Engineer: The target is heat stress transcription factor A-4a from Mesangiospermae, possibly just one domain of it: MDENQGSSSSLPPFIAKTYEMVDDPSTDSVVSWSSSDKSFIVWNPPEFAGDLLPRFFKHNNFSSFIRQLNTYGFRKIDPEQWEFANEDFIRGQPNLLKNIHRRKPVHSHSMQNHTGQGASSLTEPERQNLMDEIEGLKNEKSRLL

The starting minibinder is: SYGYDEDYYDAAFYEPGAPIETQMLMAEFDNLLARYGKLTAAQFRRMANIIKKLFGKVSEKTFSKMADAFLEALRAAQ

The predicted pose of the binder on its target:
Amino acid sequence: MDENQGSSSSLPPFIAKTYEMVDDPSTDSVVSWSSSDKSFIVWNPPEFAGDLLPRFFKHNNFSSFIRQLNTYGFRKIDPEQWEFANEDFIRGQPNLLKNIHRRKPVHSHSMQNHTGQGASSLTEPERQNLMDEIEGLKNEKSRLL
Amino acid sequence: SYGYDEDYYDAAFYEPGAPIETQMLMAEFDNLLARYGKLTAAQFRRMANIIKKLFGKVSEKTFSKMADAFLEALRAAQ
Repeated sequence: MDENQGSSSSLPPFIAKTYEMVDDPSTDSVVSWSSSDKSFIVWNPPEFAGDLLPRFFKHNNFSSFIRQLNTYGFRKIDPEQWEFANEDFIRGQPNLLKNIHRRKPVHSHSMQNHTGQGASSLTEPERQNLMDEIEGLKNEKSRLL
Repeated sequence: SYGYDEDYYDAAFYEPGAPIETQMLMAEFDNLLARYGKLTAAQFRRMANIIKKLFGKVSEKTFSKMADAFLEALRAAQ
């Protein structure tokens, strides 16, 4: 007998529910596997957040779902689509889900020799212009209180 | 007994009751910010445009948190 259907209940609920939601063909117009089977795409964010998220996660917040994906090491792999991948999140291979873990807070890790290297394509005048503009908006927002 | 992760409430940017379009902008911003140290000039411009679009759409508290995170990323980019 194959007890996989219930015996993998040690998975984080987020991972188990996300896989169930993505793998359901009845919702393919809203969220589905990509053609590569190694990523999934949210095709219709309003319907996904309004209808699917409440059914599986008891909230309707798209940004919260995306944040959770990041926590579990998913990456948005296309700049134009809500497409996400994790090496262990693959169509037809639910046995790999047990390998998906929460990431350490990478955001706060040491930035040894990182500053200026990854963002060198910004010119200094452009960087300063952006800083001035955003500081101005911050101040204006605060004054409108 | 709930079907969600308790750590969900540690999200950096959250605006209660925000419409889906606002939520999508915030999600895009957060995803770009997570690429910290690998952002291109175009990505910095996109993040700035998102902040501008959110000016009238989120609370002052949320706006300031997002703006501060962006300013820190810009300072680190020198």

Analyst: All structures and binding outcomes here are computed predictions, not assay measurements.

Engineer: What do S59D, L74T and A76G do? The binder's Leu74 packs against the target's Arg127, Leu130 and Met131, while Ser59 and Ala76 only graze the target.

Analyst: Predicted binding is about the same, so the starting design remains the reference. Thr74 still reaches the target's Arg127 and Met131, and the binder's Phe70 picks up Leu130, which may offset the smaller side chain.

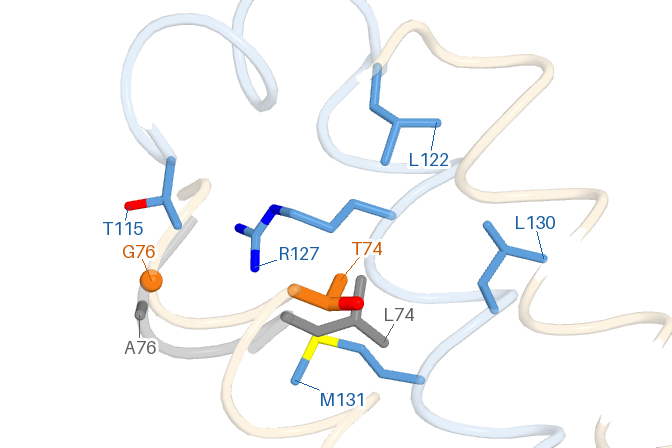
L74T and A76G near the target's Arg127, Leu130 and Met131, with old side chains gray, new ones orange and target residues blue. Each close-up shows one of several predicted models, with close polar atoms joined by dashes; the text goes by what most predictions agree on, which may be fewer bonds.

Engineer: What about G3A, I20M and M24F? Gly3 has no steady contact, Ile20 and Met24 share the target's Pro45 and Phe62, and Ile20 also meets Pro46.

Analyst: Predicted affinity is essentially unchanged, and the reference stays. In a shifted pose, Met20 holds only the target's Pro46, while Phe24 adds Trp82. This nonpolar patch seems to accept different hydrophobic shapes.

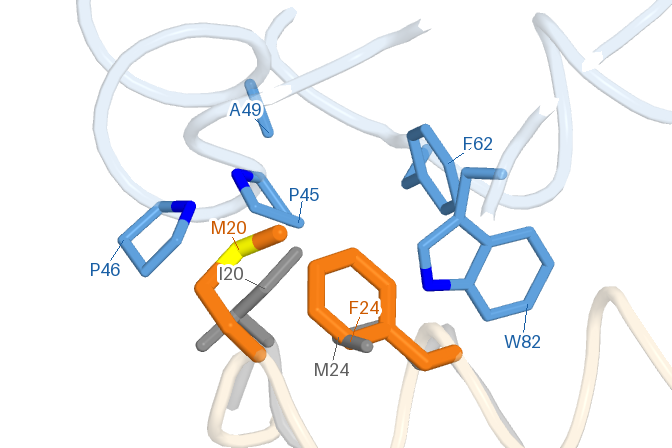
I20M and M24F beside the target's Pro45, Pro46, Phe62 and Trp82.

Engineer: And G3S, D68R and Q78L? The binder's Asp68 forms a salt bridge with the target's Lys138, while Gly3 and Gln78 contribute little contact.

Analyst: That design is predicted to bind worse and is dropped. Leu78 gains packing on the target's Arg127, but Arg68 puts a positive charge against Lys138. Losing the salt bridge is a plausible cause.

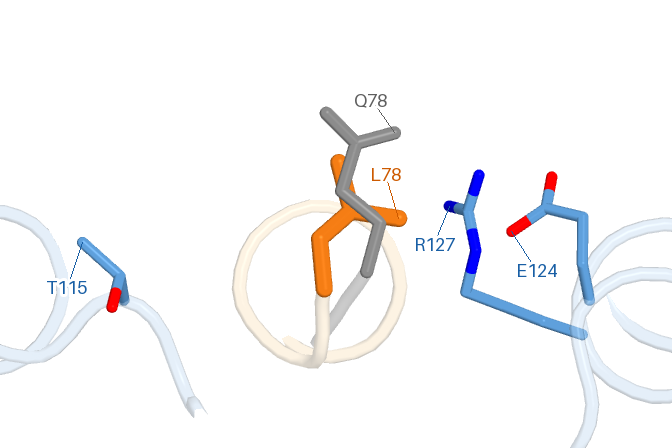
Q78L with the target's Glu124 and Arg127.

Engineer: How do Y8F, N31T and F44L fare? Tyr8 lies against the target's His59, Ser64 and Gln68, Asn31 against Lys76, and Phe44 against Leu122.

Analyst: Predicted binding is stronger, and this design becomes the reference. Phe8 retains only the target's His59, while Thr31 and Leu44 keep their predecessors' partners. The contacts don't explain the gain, and no single substitution can take the credit.

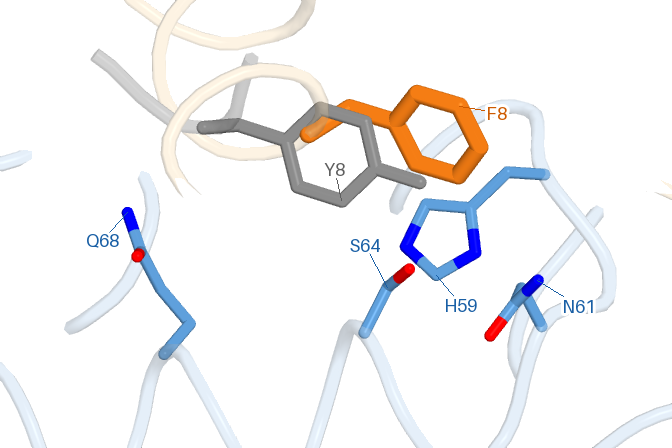
Y8F near the target's His59, Ser64 and Gln68.

Engineer: Take Y36R, F55W and L74N. Tyr36 touches the target's Met111, Phe55 covers Leu137, Glu140 and Lys141, and Leu74 sits on Arg127, Leu130 and Met131.

Analyst: Predicted affinity is far lower, so none is kept. Arg36 trades the target's Met111 for His109 and Asn113, Trp55 adds Leu144, and Asn74 hydrogen-bonds to the Arg127 backbone but loses Leu130. The new polar contacts may be poor replacements for nonpolar packing, though threonine was tolerated at 74.

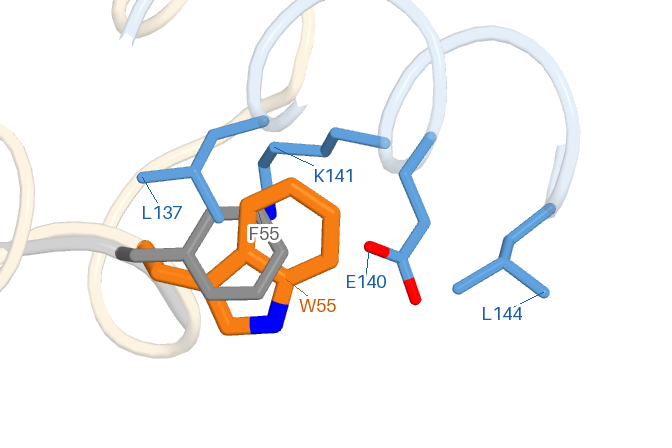
F55W against the target's Leu137, Glu140, Lys141 and Leu144.

Engineer: What happens with Y36M, L44F and L71F? Tyr36 rests on the target's Met111, Leu44 on Leu122, and Leu71 on Met131, Ile134 and Glu135.

Analyst: The design comes out level in the prediction, leaving the reference in place. Met36 has no steady partner, while both phenylalanines preserve the leucines' contacts. Either hydrophobic side chain apparently fits at 44 and 71.

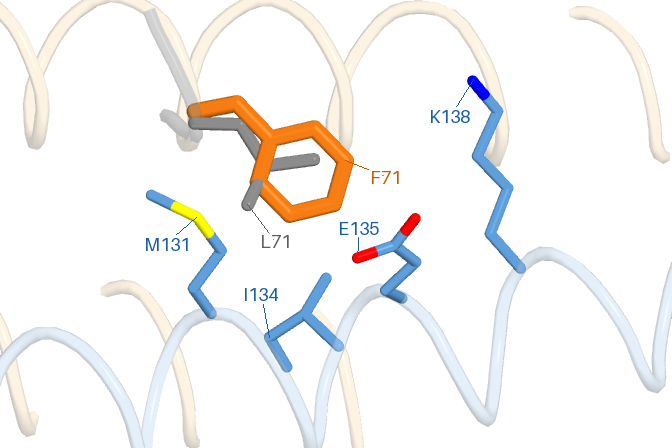
L71F beside the target's Met131, Ile134 and Glu135.

Engineer: And D7Y, A12D and Y36F? Asp7 hydrogen-bonds to the target's Gln68 and pairs with Arg102, Ala12 brushes Arg67, and Tyr36 contacts Met111.

Analyst: This design is predicted to bind more tightly and takes over as the reference. The pose shifts. Tyr7 packs on the target's Val106 and Met111 and makes a backbone hydrogen bond to Arg103, Asp12 forms a salt bridge with Arg67, and Phe36 keeps Met111. The binder's Phe8 and Asp10 also reach the target's Pro105. A better-seated binder loop probably helps, though the substitutions' shares can't be separated.

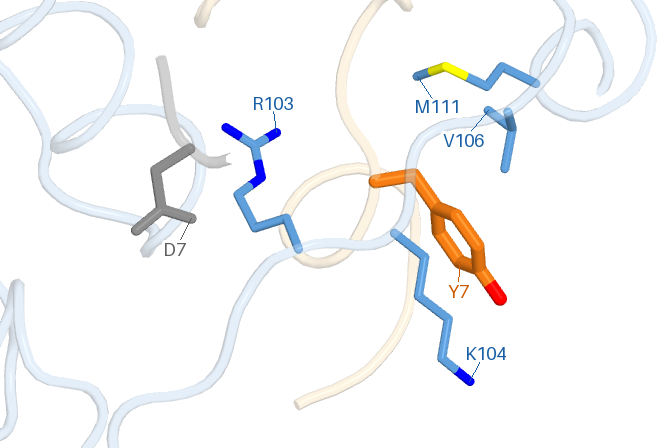
D7Y with the target's Arg103, Val106 and Met111, the old binder overlaid on the new pose.

Engineer: What of E6M, A27N and L74F? Glu6 skims the target's Arg103 and Lys104, Ala27 nestles among Phe62, Ser63, Ile66 and Trp82, and Leu74 contacts Leu130 and Met131.

Analyst: It is predicted to bind much more weakly and is discarded. The binder moves, Met6 finds no partner, and Asn27 only grazes the target's Ile66, while Phe74 meets Leu122, Arg127 and Met131. Asparagine may be too large and polar for alanine's snug site.

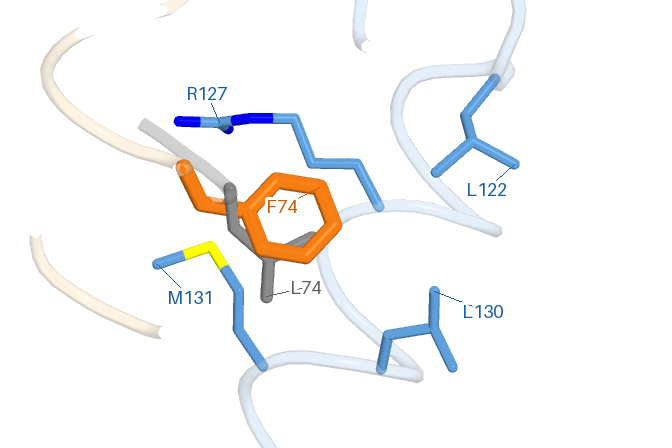
L74F near the target's Leu122, Arg127, Leu130 and Met131.

Engineer: How about D10A, Q23L and M26I? Asp10 touches the target's Pro105, and Met26 brushes Ser63. Gln23 packs against the target's Asn61 and Phe62 and hydrogen-bonds to the Phe62 backbone.

Analyst: That falls far behind in the prediction, so the reference stands. Ala10 and Leu23 lose steady contact as the pose changes, and Ile26 stays peripheral. Leucine's side chain cannot make glutamine's hydrogen bond, which may anchor the first helix.

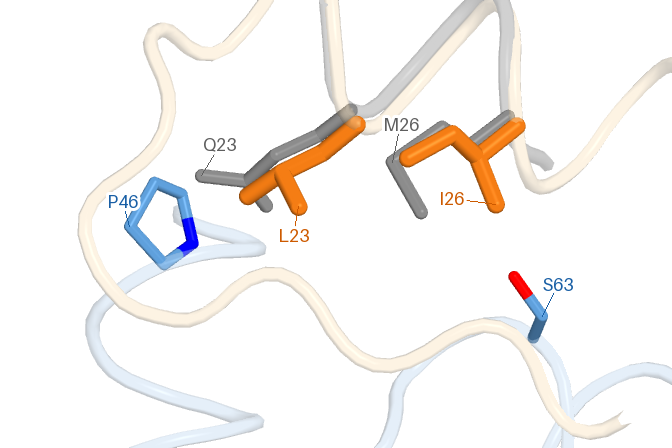
Q23L and M26I with the target's Pro46 and Ser63.

Engineer: Consider A27V, R45Q and L74F. Ala27 sits by the target's Phe62, Ser63, Ile66 and Trp82, Arg45 touches Leu122 and pairs with Glu126, and Leu74 meets Leu130 and Met131.

Analyst: Predicted binding is much weaker, and these are set aside. In the altered pose, Val27 loses the target's Phe62 and Trp82, Gln45 has no salt bridge, and Phe74 spreads over more of the target. Even a nonpolar residue may crowd position 27, but both substitutions there come with L74F, so the blame is unresolved.

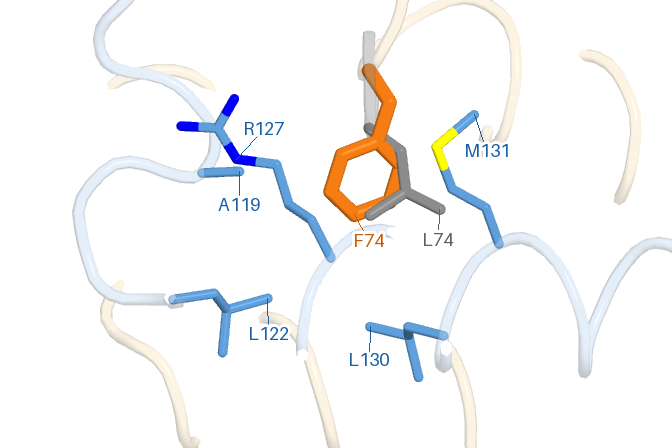
L74F among the target's Ala119, Leu122, Arg127, Leu130 and Met131.

Engineer: What do E6S, E28K and F55D give? Glu6 and Glu28 make only glancing contacts, while Phe55 lies across the target's Leu137, Glu140 and Lys141.

Analyst: Predicted affinity is lower, so the reference holds. Ser6 gains a backbone hydrogen bond with the target's Lys104, and Asp55 forms a salt bridge with Lys141. These probably don't repay the lost aromatic packing, and the binder's Val58 also loses its backbone bond to that lysine.

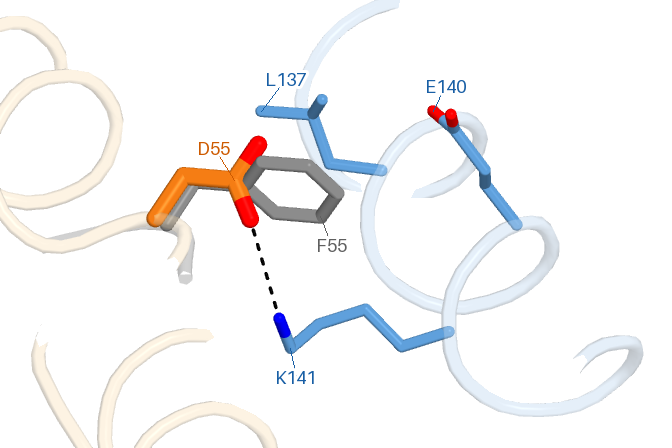
F55D beside the target's Leu137, Glu140 and Lys141.

Engineer: And Y7D, T31N and L71F? Tyr7 engages the target's Arg103, Val106 and Met111, Thr31 touches Lys76 and Phe84, and Leu71 covers Met131, Ile134 and Glu135.

Analyst: The design is predicted to bind far worse and isn't adopted. Asp7 returns to the target's Arg102, Asn31 bonds to Asn70 but leaves Phe84, and the shifted binder loop releases Pro105. Phe71 keeps the same partners and was tolerated earlier, so the reversions at 7 and 31 are the likelier causes.

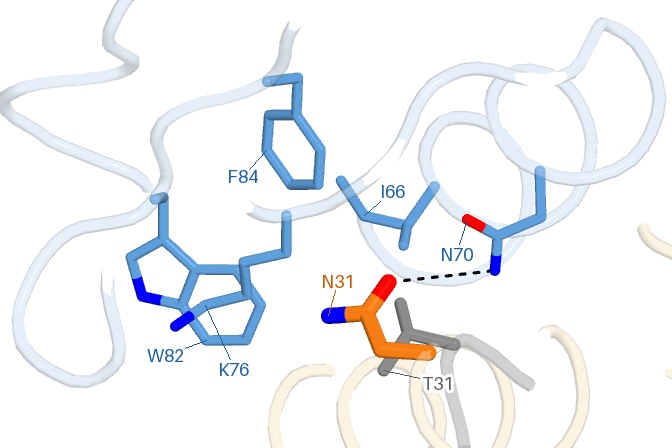
T31N near the target's Asn70, Lys76 and Phe84.

Engineer: What about L39I, A41R and L71Y? Leu39 skims the target's Ser120, Ala41 packs on Ser121 and Leu122, and Leu71 on Met131, Ile134 and Glu135.

Analyst: It comes out behind in the prediction and is not kept. Arg41 pairs with the target's Glu126 but leaves Ser121, while Tyr71 hydrogen-bonds to Glu135 but leaves Met131. The added polar interactions may not cover the lost packing.

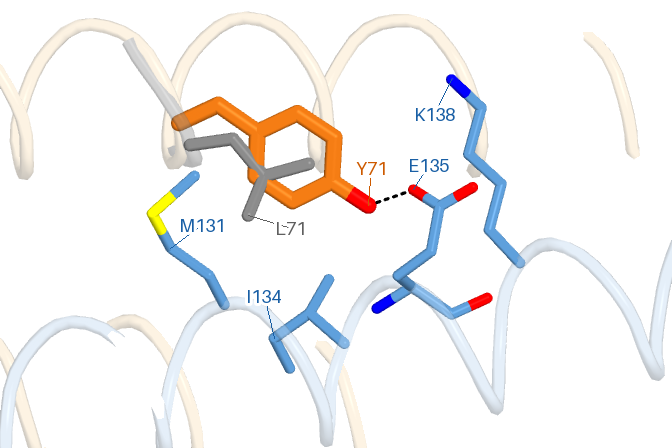
L71Y with the target's Met131, Ile134 and Glu135.

Engineer: How do D12E, Q23F and K38R compare? Asp12 pairs with the target's Arg67, Gln23 holds Asn61 and Phe62, and Lys38 has no steady partner.

Analyst: Predicted affinity drops sharply, and the reference is retained. The pose moves, and none of the new residues makes steady contact. Glu12 keeps the charge yet loses the salt bridge, while Phe23 lacks the amide that presumably helps locate the helix.

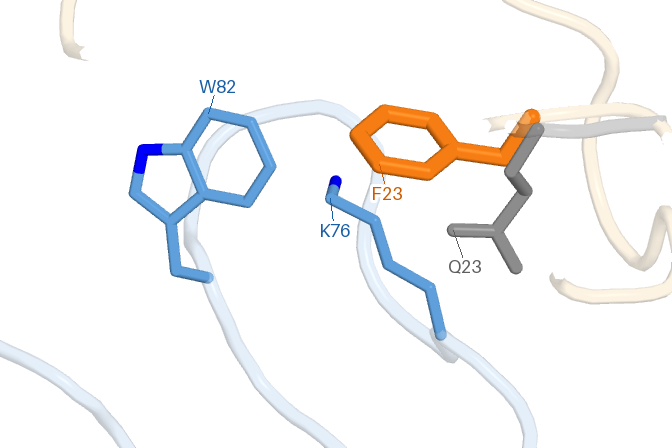
Q23F with the target's Lys76 and Trp82.

Engineer: Take F70Y, L71V and A77R. Phe70 touches the target's Ile134, Leu71 meets Met131, Ile134 and Glu135, and Ala77 brushes Ser120.

Analyst: Predicted binding is about equally strong, so the reference stays. Tyr70 keeps the target's Ile134, and Val71 gives it up but holds Met131 and Glu135, suggesting some latitude in size. The binder's Asp12 loses its salt bridge too, so that bridge appears dispensable here.

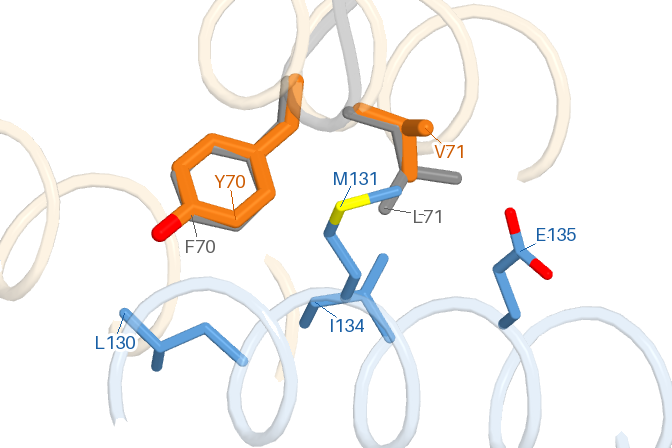
L71V and F70Y beside the target's Met131, Ile134 and Glu135.

Engineer: And Q23K, G37A and L44A? Gln23 bonds to the backbone of the target's Phe62, Gly37 grazes Thr115, and Leu44 rests on Leu122.

Analyst: This one is predicted to bind much worse and is dropped. Ala44 still touches the target's Leu122, but Lys23 now meets Ile77 and pairs with Asp78, and the binder's Phe8 relocates to Ile66, Lys76 and Phe84. The new salt bridge seems to belong to a less favorable pose.

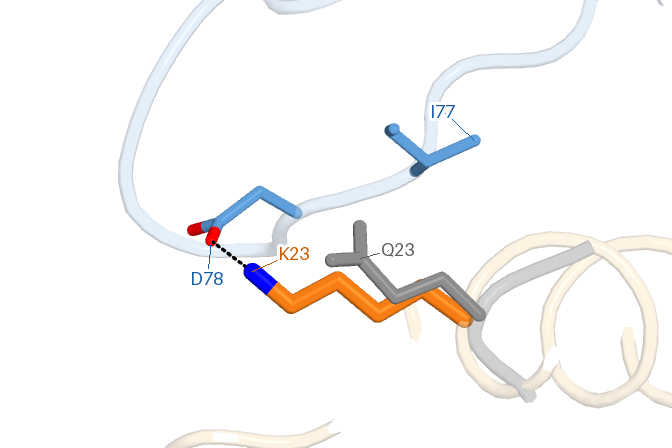
Q23K beside the target's Ile77 and Asp78.

Engineer: What follows from A41G, A67L and E72P? Ala41 contacts the target's Ser121 and Leu122, Ala67 touches Lys138, and Glu72 skims Ser108.

Analyst: Predicted binding is weaker, so these go no further. Gly41 has only a backbone hydrogen bond to the target's Ser121, and Leu67 keeps Lys138 while the binder's Phe63 loses it. Pro72 makes no steady contact and may disturb the third helix, since proline cannot donate a backbone hydrogen bond.

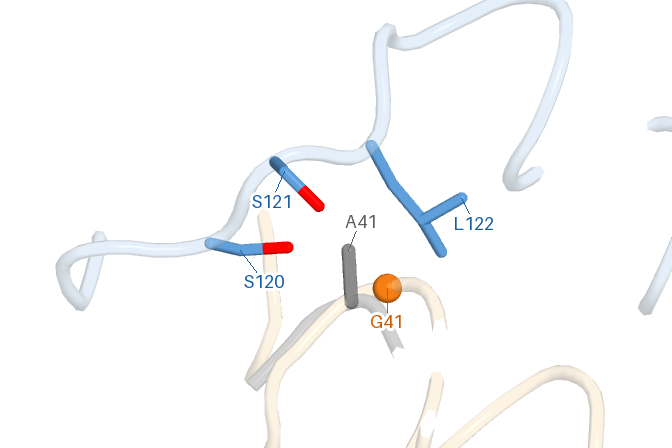
A41G near the target's Ser121 and Leu122.

Engineer: How about L44G, D68T and E72P? Leu44 packs against the target's Leu122, Asp68 pairs with Lys138, and Glu72 brushes Ser108.

Analyst: Predicted affinity is much lower, and the reference is unchanged. Gly44 loses contact, Thr68 replaces the salt bridge with a hydrogen bond, and Pro72 touches the target's Gln112. Glycine and proline both tend to destabilize helices, which may compound the losses.

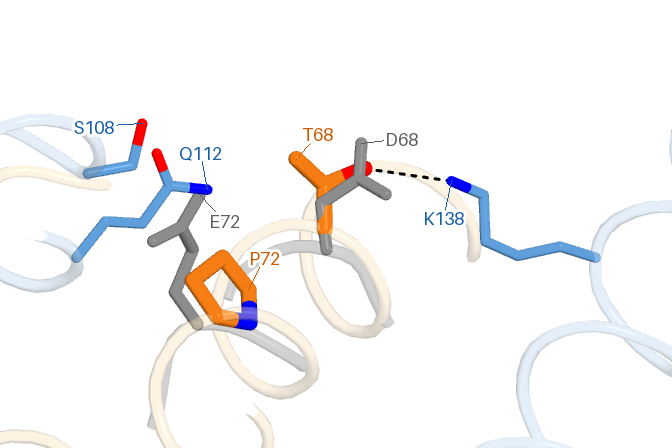
D68T and E72P with the target's Gln112 and Lys138.

Engineer: And E6I, Q23M and L39V? Glu6 and Leu39 only graze the target, while Gln23 packs on its Asn61 and Phe62 and bonds to the Phe62 backbone.

Analyst: The design comes out far behind in the prediction and is discarded. Ile6 and Met23 have no steady contacts, and the binder's Tyr7 loses the target's Arg103 and Val106. Every design replacing Gln23 shifts the pose, suggesting that its hydrogen bond matters, though it is never changed alone.

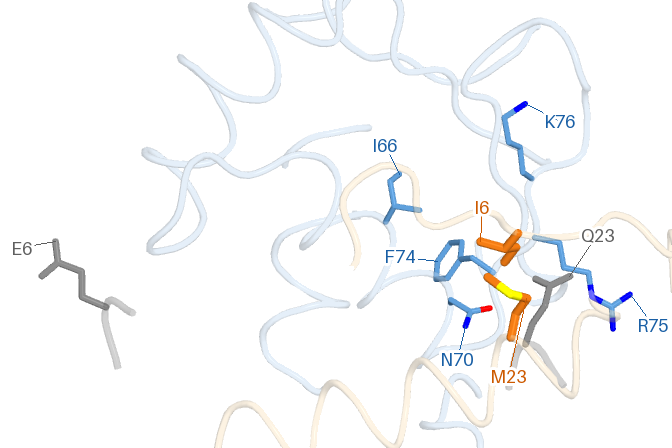
Q23M and E6I with the target's Ile66, Asn70 and Lys76.

Engineer: Which design is best overall?

Analyst: The reference carrying D7Y, Y8F, A12D, N31T, Y36F and F44L. It is predicted to bind far better than the starting design, with a confidently modelled interface: SYGYDEYFYDADFYEPGAPIETQMLMAEFDTLLARFGKLTAAQLRRMANIIKKLFGKVSEKTFSKMADAFLEALRAAQ

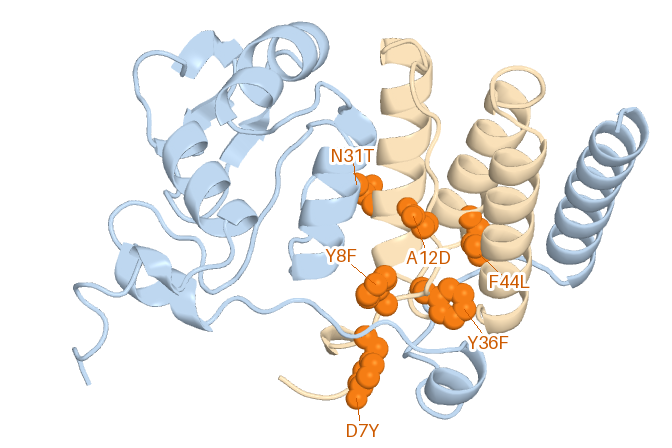
The final complex, with the target pale blue, the binder pale orange and side chains that differ from the start as orange spheres.

Engineer: What does this target want from a binder?

Analyst: The predictions favor aromatic residues at binder positions 7 and 8, against the target's stretch from Arg103 to Val106, and at 36, against Met111. On the first helix, they favor glutamine at 23 for the backbone of the target's Phe62, a hydrophobic residue at 24, a small alanine at 27 and threonine at 31.

Further along, they favor nonpolar packing from binder position 44 onto the target's Leu122, from 55 onto Leu137, and from 71 onto Met131. The binder's Arg45 and Asp68 complement the target's Glu126 and Lys138, while Asp12 pairs with Arg67 but seems less critical.

The predictions argue against replacing Gln23, enlarging Ala27, putting glycine or proline into the helices, or giving up packing for a new polar contact. Because substitutions always come in groups, each of these preferences remains an inference.